# Nanobody variants against a broad-specificity NMP kinase

The target was a broad-specificity NMP kinase from Paenibacillaceae.

Target sequence: MTFPLFIVAGTSGSGKTTVSYEVQKVLGVGFNVYDMDTIVVKQDFQTACNNWIRIAYHNALGGNTTILFGAVPYPYNVFVCDHFHHFDQLHYLLLHCNQDTRNQRLTERGGWTPNGIQQTIAYGEKQYAEFKRANFPIINTTDTPVTQVAEQIKEWVLKPEG

Starting nanobody, numbered sequentially along the chain: EVQLLESGGGEVQPGGSLRLSCAASGFIFQVFYFSWYRQAPGKQREWVSTIKINGKTEYAESVKGRFTISRDNAKNTLYLQMSSLRAEDTAVYYCATLPSSVPHVREESNVAYWGQGTLVTVKP

Predicted complex (target, then binder):
Amino acid sequence: MTFPLFIVAGTSGSGKTTVSYEVQKVLGVGFNVYDMDTIVVKQDFQTACNNWIRIAYHNALGGNTTILFGAVPYPYNVFVCDHFHHFDQLHYLLLHCNQDTRNQRLTERGGWTPNGIQQTIAYGEKQYAEFKRANFPIINTTDTPVTQVAEQIKEWVLKPEG
Amino acid sequence: EVQLLESGGGEVQPGGSLRLSCAASGFIFQVFYFSWYRQAPGKQREWVSTIKINGKTEYAESVKGRFTISRDNAKNTLYLQMSSLRAEDTAVYYCATLPSSVPHVREESNVAYWGQGTLVTVKP
């Protein structure tokens, strides 16, 4: 018996964490929403990834759908996780904001060098281009209220096929 | 740009073997299902096999037990090992990608990208 898995990707500054809390609120019963960063210890992303996939599997055995917010396959390589073989469908979506908004958000957060911000912006644009080429869904977070982004994710989760 | 390039086709005697390859570039290989299709002269293109992101495989009844689909995520390459070949296997073979979210892996309409094909001829 195999199950679907939902991944919401996005790099730093895309709004991923704030949106994940709102998505949990609007989806409600039958769904579990997690930010993959929350259990990372000492930058061990792959151990956290293995644990999230194990949790997702046990949620699925209980009849619940799991949505993971995190960058896949790097740093979270779900494809090598012990329990990943229980998932035969991967629904993959990108949260993206424009370069100016990402620059502003990372600057306000603090702890980033100008070069680090620029590298994150470049990676985000590369990721956007990859999702467009693959025709994966992309949700704009630039000027979209968190509640509206969460409703778009809810709609995607409930009707993942167009 | 997305590219799929098949190779390994050729002529073979009945009962022989061939290994087809499909080199993929321009996208995240791991997040796609991959399929082989074939089209015999004068016939409609038909589904042959699919491999999913978790490694699960499906085969058309006509090739089950004779063909093996596999993928190498490190090399971004899809394979079709064909054995016990028959004249009816003569066709142009195409590799194809599907998003890992599609419900029906055998539906040609769900294919996102196609290769250009490689010819396999099984001599009478």

The structures, and every verdict on whether binding rose, fell or held, were computed rather than measured.

## CDR1 and CDR2 near target Glu130 and Asp88

The first design changed binder isoleucine 28 to histidine and lysine 52 to arginine. Ile28, in CDR1, had only grazed target Glu130, while Lys52, in CDR2, had formed a salt bridge with target Asp88. With both replacements, the complex was predicted to be far less stable than with the starting sequence, which remained the parent. No reliable binding pose emerged. Arginine keeps the positive charge, but its effect could not be separated from that of the histidine.

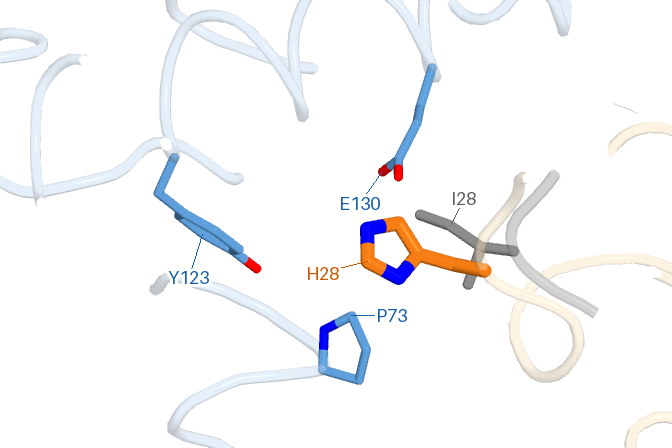
Isoleucine 28 to histidine, with the old side chain in gray, the new one in orange, and target Pro73, Tyr123 and Glu130 in blue. Throughout, dashed lines are the polar contacts of just the one model drawn; the text follows the consensus of the predictions, so the two can differ.

The next design changed asparagine 54 to tyrosine in CDR2. Asn54 had hydrogen-bonded to the backbone of target His85 and Phe87, resting against both and against Asp88. The variant's predicted hold on the target was far weaker than the parent sequence's, and its placement was uncertain. A small amide probably suited this stretch of backbone, where a bulky ring could not reproduce its hydrogen bonds.

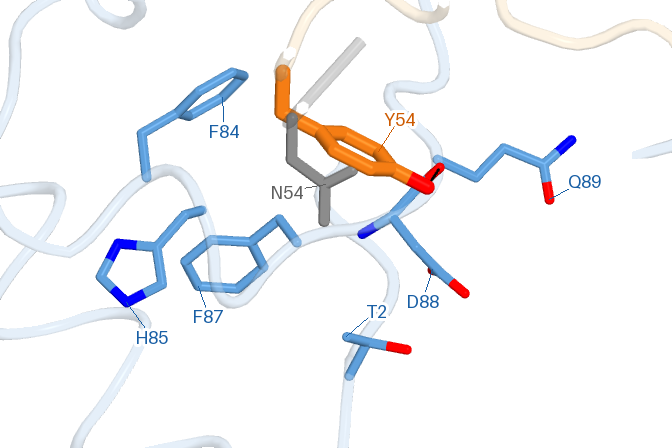
Asparagine 54 to tyrosine, beside target His85, Phe87 and Asp88.

Isoleucine 28 to threonine was then paired with isoleucine 53 to valine. Ile28 had lain at the edge of target Glu130, and Ile53 had sat against target Phe84, Asp88 and Leu90. With this pair applied, predicted binding went up, and the design became the parent sequence.

Thr28 hydrogen-bonded to target Glu130 through both backbone and side chain and met target Pro73 and Phe131, while Val53 settled against target Phe79 and Phe84. Binder Phe27, Pro99 and Ala112 gained contacts, although Gly26 and Tyr113 lost their hydrogen bonds to target Arg133. The new hydroxyl and a more compact fit against the aromatic rings were both plausible contributors, but neither was tested alone.

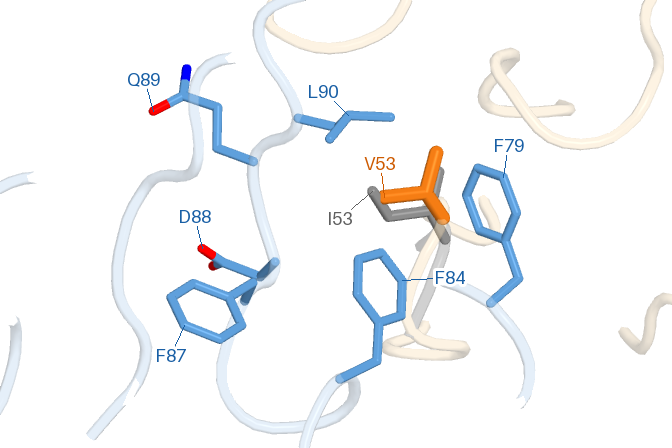
Isoleucine 53 to valine, beside target Phe79, Phe84, Asp88 and Leu90.

Another design combined asparagine 54 to glutamine with proline 99 to glutamine. Asn54 had bonded to the backbone of target His85 and Phe87, and Pro99, in CDR3, had leaned on target Phe136. The pair was flagged as probably looser than the parent sequence. Gln54 bonded to the backbone of target Asp88 instead, and binder Tyr33 lost its own bond there. Gln99 still touched target Phe136 and added a bond to the backbone of Asn135. The longer amide at 54 may have upset the local hydrogen bonding, though losing proline's rigidity could also have mattered.

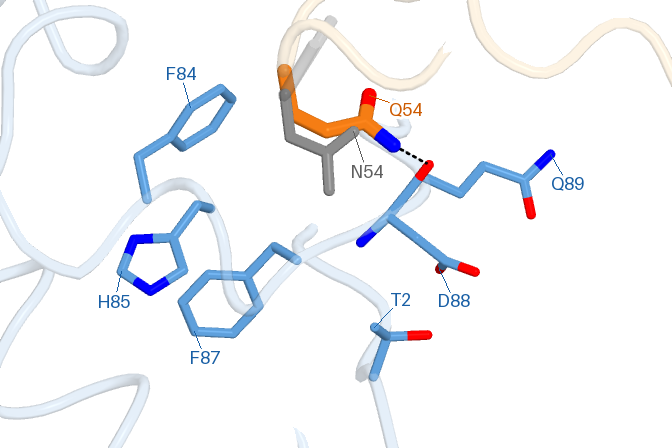
Asparagine 54 to glutamine, with target Phe84, His85, Phe87 and Asp88.

Tyrosine 33 to asparagine came together with valine 53 to leucine. Tyr33, in CDR1, had hydrogen-bonded to the backbone of target Asp88, and Val53 had touched target Phe79 and Phe84. Once the binder acquired both, the modelled complex was less stable than the parent's. Asn33 made no lasting contact, whereas Leu53 kept both phenylalanines and reached target Leu90. Other contacts shifted, with binder Gly26 regaining target Arg133 and binder Thr28 losing its backbone bond to target Glu130. Asparagine was probably too short to stand in for tyrosine, but the leucine could have shared the blame.

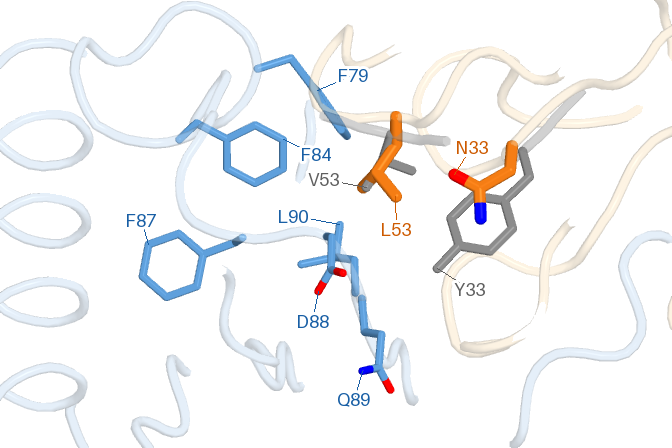
Valine 53 to leucine and tyrosine 33 to asparagine, near target Phe79, Phe84, Asp88 and Leu90.

## CDR3 and the target surface from His91 to Phe136

In CDR3, serine 101 to asparagine replaced a residue that had lain against target His91 and hydrogen-bonded to it. Binding in this variant was computed to be about as strong as in the parent sequence, which was kept. Asn101 only brushed target Leu90, His91, Asn135 and Pro137, suggesting that the serine's hydrogen bond had contributed little.

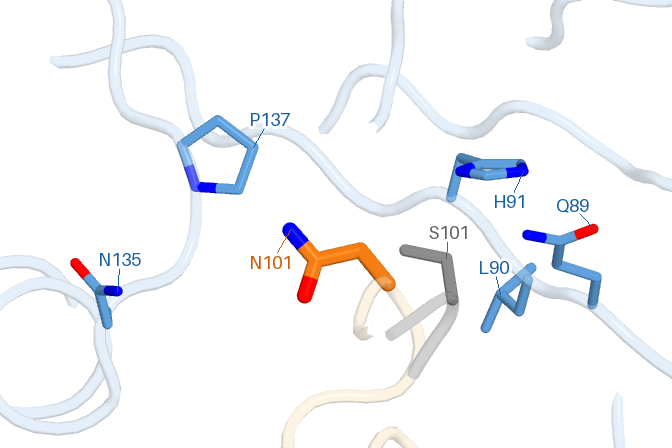
Serine 101 to asparagine, among target Leu90, His91, Asn135 and Pro137.

The following design changed phenylalanine 32 to leucine in CDR1 and tyrosine 113 to arginine in CDR3. Phe32 had covered target Ala134 and Phe136. Tyr113 had touched target Arg133 and Ala134 and bonded to the backbone of Glu130. Predicted binding fell steeply from the parent's level, and no dependable pose was found. Removing an aromatic ring from a hydrophobic patch and putting a positive charge near a target arginine were both possible causes.

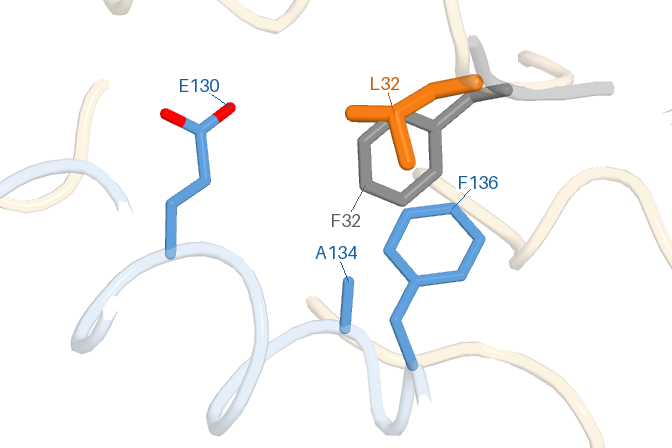
Phenylalanine 32 to leucine, beside target Glu130, Ala134 and Phe136.

## Target Pro73, Phe79 and the Asp88 loop

Threonine 28 to aspartate was combined with lysine 56 to leucine. Thr28 had bonded to target Glu130 and touched Pro73 and Phe131, while Lys56, in CDR2, had formed a salt bridge with target Asp88. This design was judged likely to be far looser than the parent sequence, and it could not be placed with confidence. Charge offered two possible explanations: the aspartate would face a glutamate, and the leucine could not form a salt bridge.

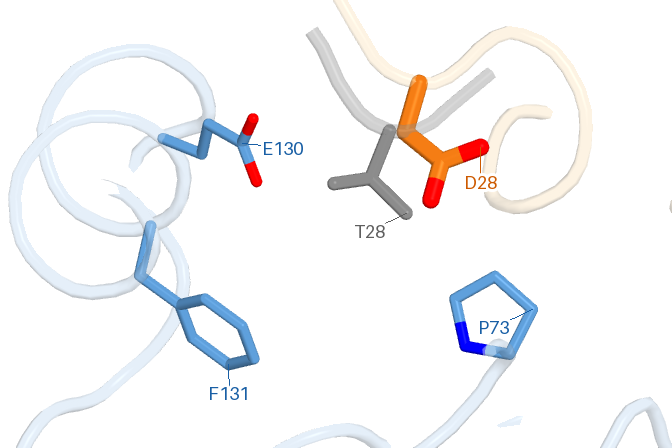
Threonine 28 to aspartate, with target Pro73, Glu130 and Phe131.

Glutamine 30 to isoleucine altered a CDR1 residue that had rested on target Pro73 and Phe79. With this replacement, the complex was expected to be far less stable than the parent's. Ile30 touched the same residues, but binder Thr28 lost target Phe131 and binder Val31 lost target Phe136. A side chain branched close to the backbone may have nudged its CDR1 neighbours out of position.

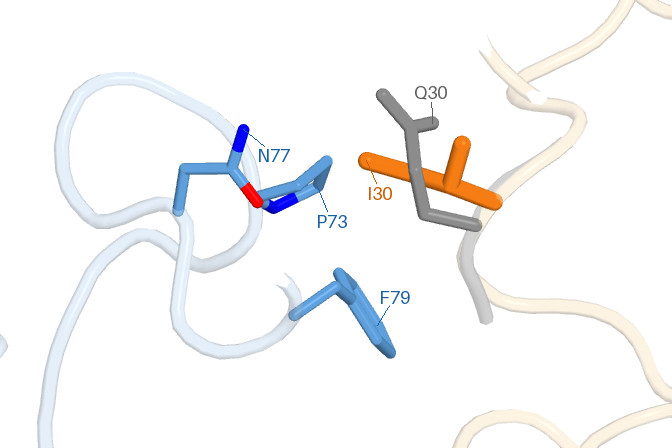
Glutamine 30 to isoleucine, beside target Pro73, Asn77 and Phe79.

Tyrosine 33 to asparagine and asparagine 54 to tyrosine were next made together. Both original residues had hydrogen-bonded to the target's backbone, Tyr33 at Asp88 and Asn54 at His85 and Phe87. The variant's modelled grip was far weaker than the parent sequence's, with no trustworthy pose. Tyr54 alone had been damaging in the starting sequence, so it might have been enough to explain this result.

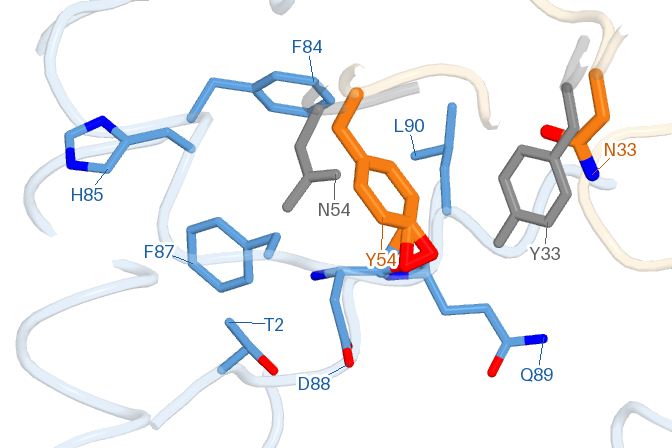
Asparagine 54 to tyrosine and tyrosine 33 to asparagine, around target His85, Phe87 and Asp88.

## The target strand at Leu90

Serine 100 to lysine changed a CDR3 residue that had nestled against target Leu90 and hydrogen-bonded to its backbone. When it was applied, computed binding dropped far below the parent's, and the binder had no well-defined position. Serine can bring a hydroxyl right up to a strand, and there was probably no room for a long, charged side chain.

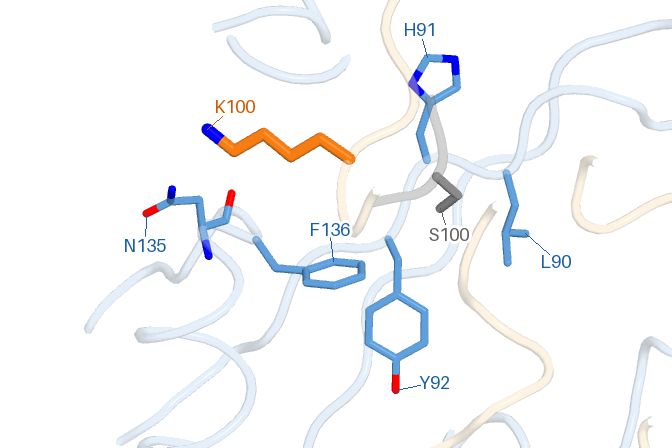
Serine 100 to lysine, laid onto the parent's pose near target Leu90, His91, Tyr92 and Phe136.

Phenylalanine 32 to glycine was paired with serine 100 to alanine. Phe32 had lain on target Ala134 and Phe136, and Ser100 had bonded to target Leu90. The prediction marked this design as far looser than the parent sequence and gave no convincing pose. Glycine removed the whole ring and alanine the hydroxyl, so either loss, or both, could have been responsible.

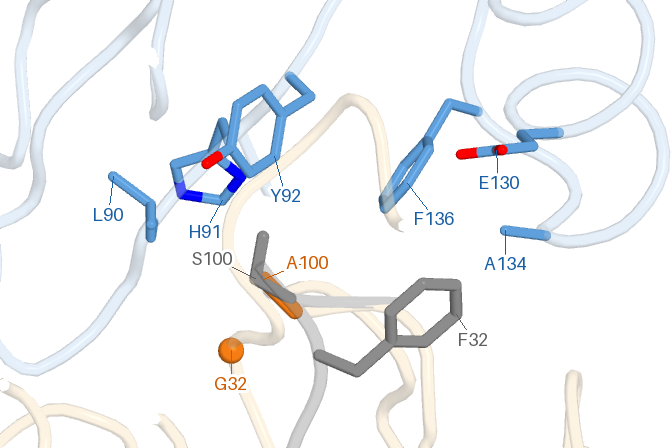
Serine 100 to alanine and phenylalanine 32 to glycine, with target Leu90, Ala134 and Phe136.

## CDR1 from position 28 to 33

Threonine 28 to histidine was made alone, at the site that had engaged target Pro73, Glu130 and Phe131. With histidine there, the predicted complex was far less stable than the parent's. His28 still met target Pro73 and hydrogen-bonded to Glu130, but it lacked threonine's backbone bond and its contact with target Phe131. Binder Pro99 and Ala112 lost contacts, while Ser100 and Tyr113 gained hydrogen bonds. The larger ring probably kept CDR1 from seating as closely.

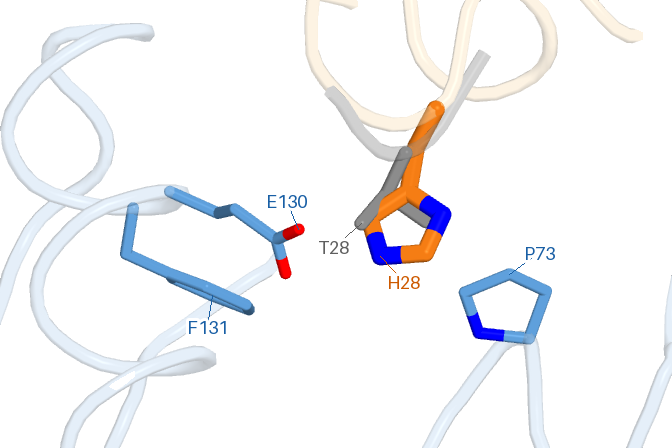
Threonine 28 to histidine, beside target Pro73, Glu130 and Phe131.

Valine 31 to methionine changed a residue surrounded by target Phe79, Tyr92, Phe131 and Phe136. This variant was predicted to hold the target far more strongly than the parent sequence, and it became the new parent.

Met31 lay against target Phe79, Tyr92 and Phe131, and its backbone hydrogen-bonded to Tyr92. Binder Gly26 regained its bond to target Arg133, binder Ser100 added a backbone bond to target Leu90, and binder Tyr33 settled against target Asp88. Binder Phe27, Thr28 and Ala112 gave up some packing. The flexible, unbranched methionine probably fitted the aromatic pocket better than valine and allowed the nearby backbone to engage.

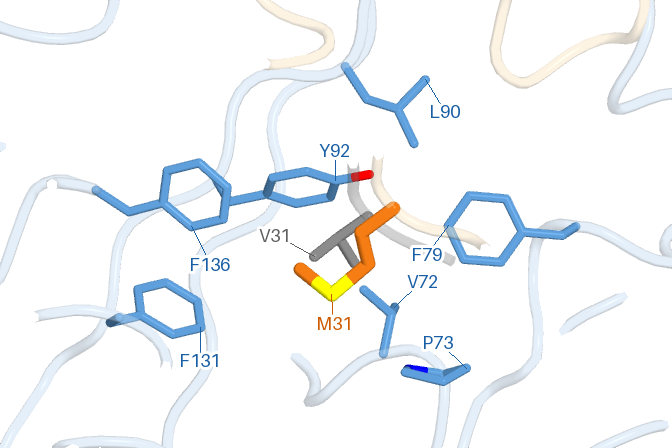
Valine 31 to methionine, among target Phe79, Tyr92, Phe131 and Phe136.

On this parent, glutamine 30 to valine replaced a side chain that had touched target Phe79. Expected binding went down. Val30 kept that contact and added target Pro73, so the contacts did not explain the loss. Like isoleucine, valine is nonpolar and branches beside the backbone, which may not have suited this position.

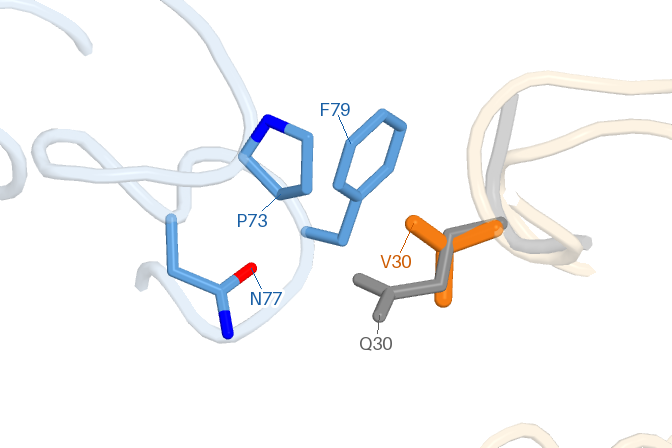
Glutamine 30 to valine, near target Pro73, Asn77 and Phe79.

Tyrosine 33 to arginine exchanged a residue that had rested on target Asp88 and bonded to its backbone. The design was flagged as probably looser than the parent sequence. Arg33 kept the hydrogen bond but lost the packing and formed no salt bridge, while binder Lys52 gained packing against target Asp88. The ring's flat surface seemed more useful here than another positive charge.

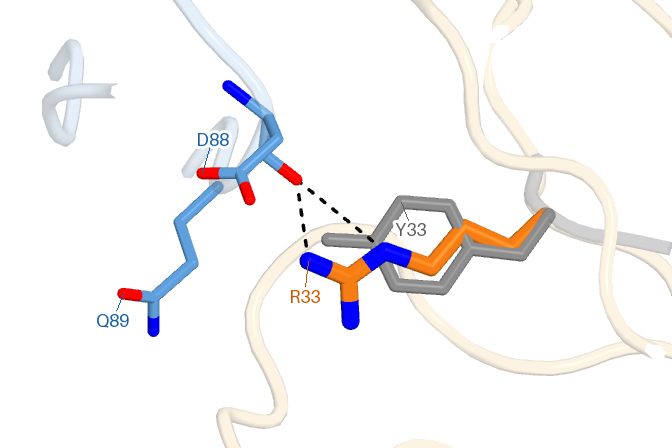
Tyrosine 33 to arginine, beside target Asp88 and Gln89.

## The target helix at Arg133 and Ala134

Alanine 112 to leucine changed a CDR3 residue that had no consistent target contact in the parent sequence. With leucine in place, the modelled complex was more stable, and the replacement was carried forward. Leu112 reached target Ala134 and binder Tyr113 came to rest on target Arg133, although binder Val53 lost target Phe79. The longer hydrophobic side chain probably closed a gap that alanine could not reliably span.

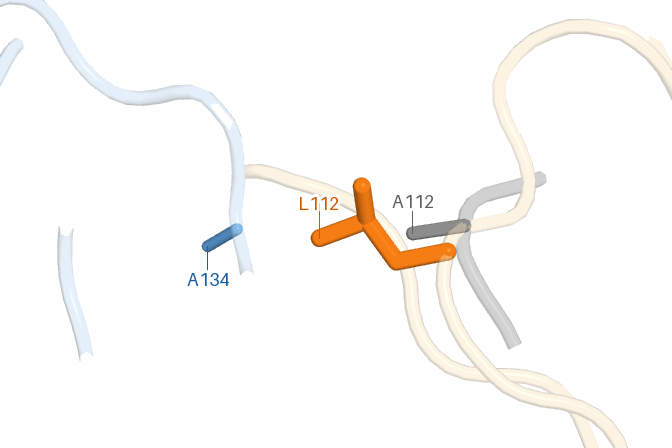
Alanine 112 to leucine, beside target Ala134.

Glycine 26 to alanine was combined with proline 99 to isoleucine. The backbone of Gly26, in CDR1, had hydrogen-bonded to target Arg133, and Pro99 had touched target Phe136. With both applied, predicted binding fell far below the parent's. Ala26 made no lasting contact, while Ile99 stayed on target Phe136. Among other shifts, binder Thr28 lost its backbone bond to target Glu130 and binder Ser100 its packing against target Leu90. Glycine and proline both shape loops, so either replacement may have altered the backbone.

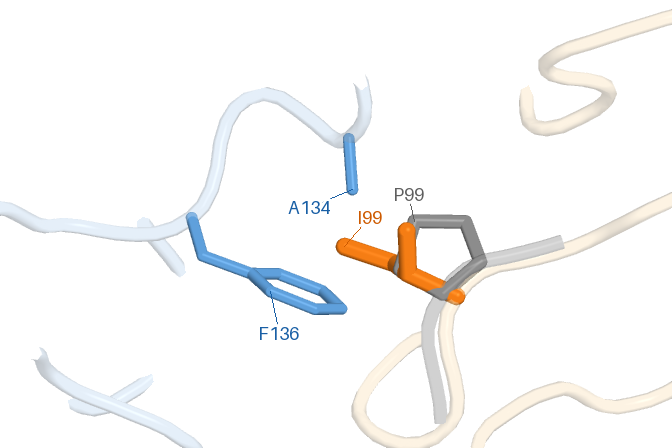
Proline 99 to isoleucine, with target Ala134 and Phe136.

## The whole interface

The best design overall carried isoleucine 28 to threonine, valine 31 to methionine, isoleucine 53 to valine and alanine 112 to leucine. It was predicted to bind far better than the starting sequence, with a confidently modelled interface.

Best sequence: EVQLLESGGGEVQPGGSLRLSCAASGFTFQMFYFSWYRQAPGKQREWVSTIKVNGKTEYAESVKGRFTISRDNAKNTLYLQMSSLRAEDTAVYYCATLPSSVPHVREESNVLYWGQGTLVTVKP

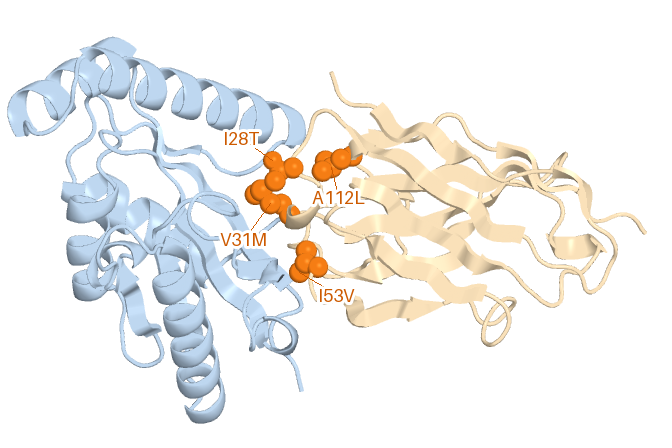
The whole final complex, with the target in pale blue, the binder in pale orange and the side chains that differ from the start as orange spheres.

The predictions favored hydrophobic side chains with enough reach at two binder sites: methionine at 31, among target Phe79, Tyr92 and Phe131, and leucine at 112, against target Ala134. Each was supported by a single replacement. They also favored small polar residues at close approaches, with binder Thr28 at target Glu130, binder Asn54 at the target backbone around His85, and binder Ser100 at target Leu90. Binder Gln30 and Tyr33 were preferred to the alternatives tried, while position 101 accepted serine or asparagine.

The best design also had binder Gly26 and Pro99 in its loops, Phe32 on target Phe136, Val53 on target Phe84, and a salt bridge from binder Lys52 to target Asp88. These positions were changed only in pairs, so their individual importance was less certain.

The predictions argued against histidine at binder position 28, tyrosine at 54 and lysine at 100, all large side chains in place of small hydrogen-bonding ones. They also disfavored isoleucine or valine at 30, and arginine at 33 despite the nearby target aspartate.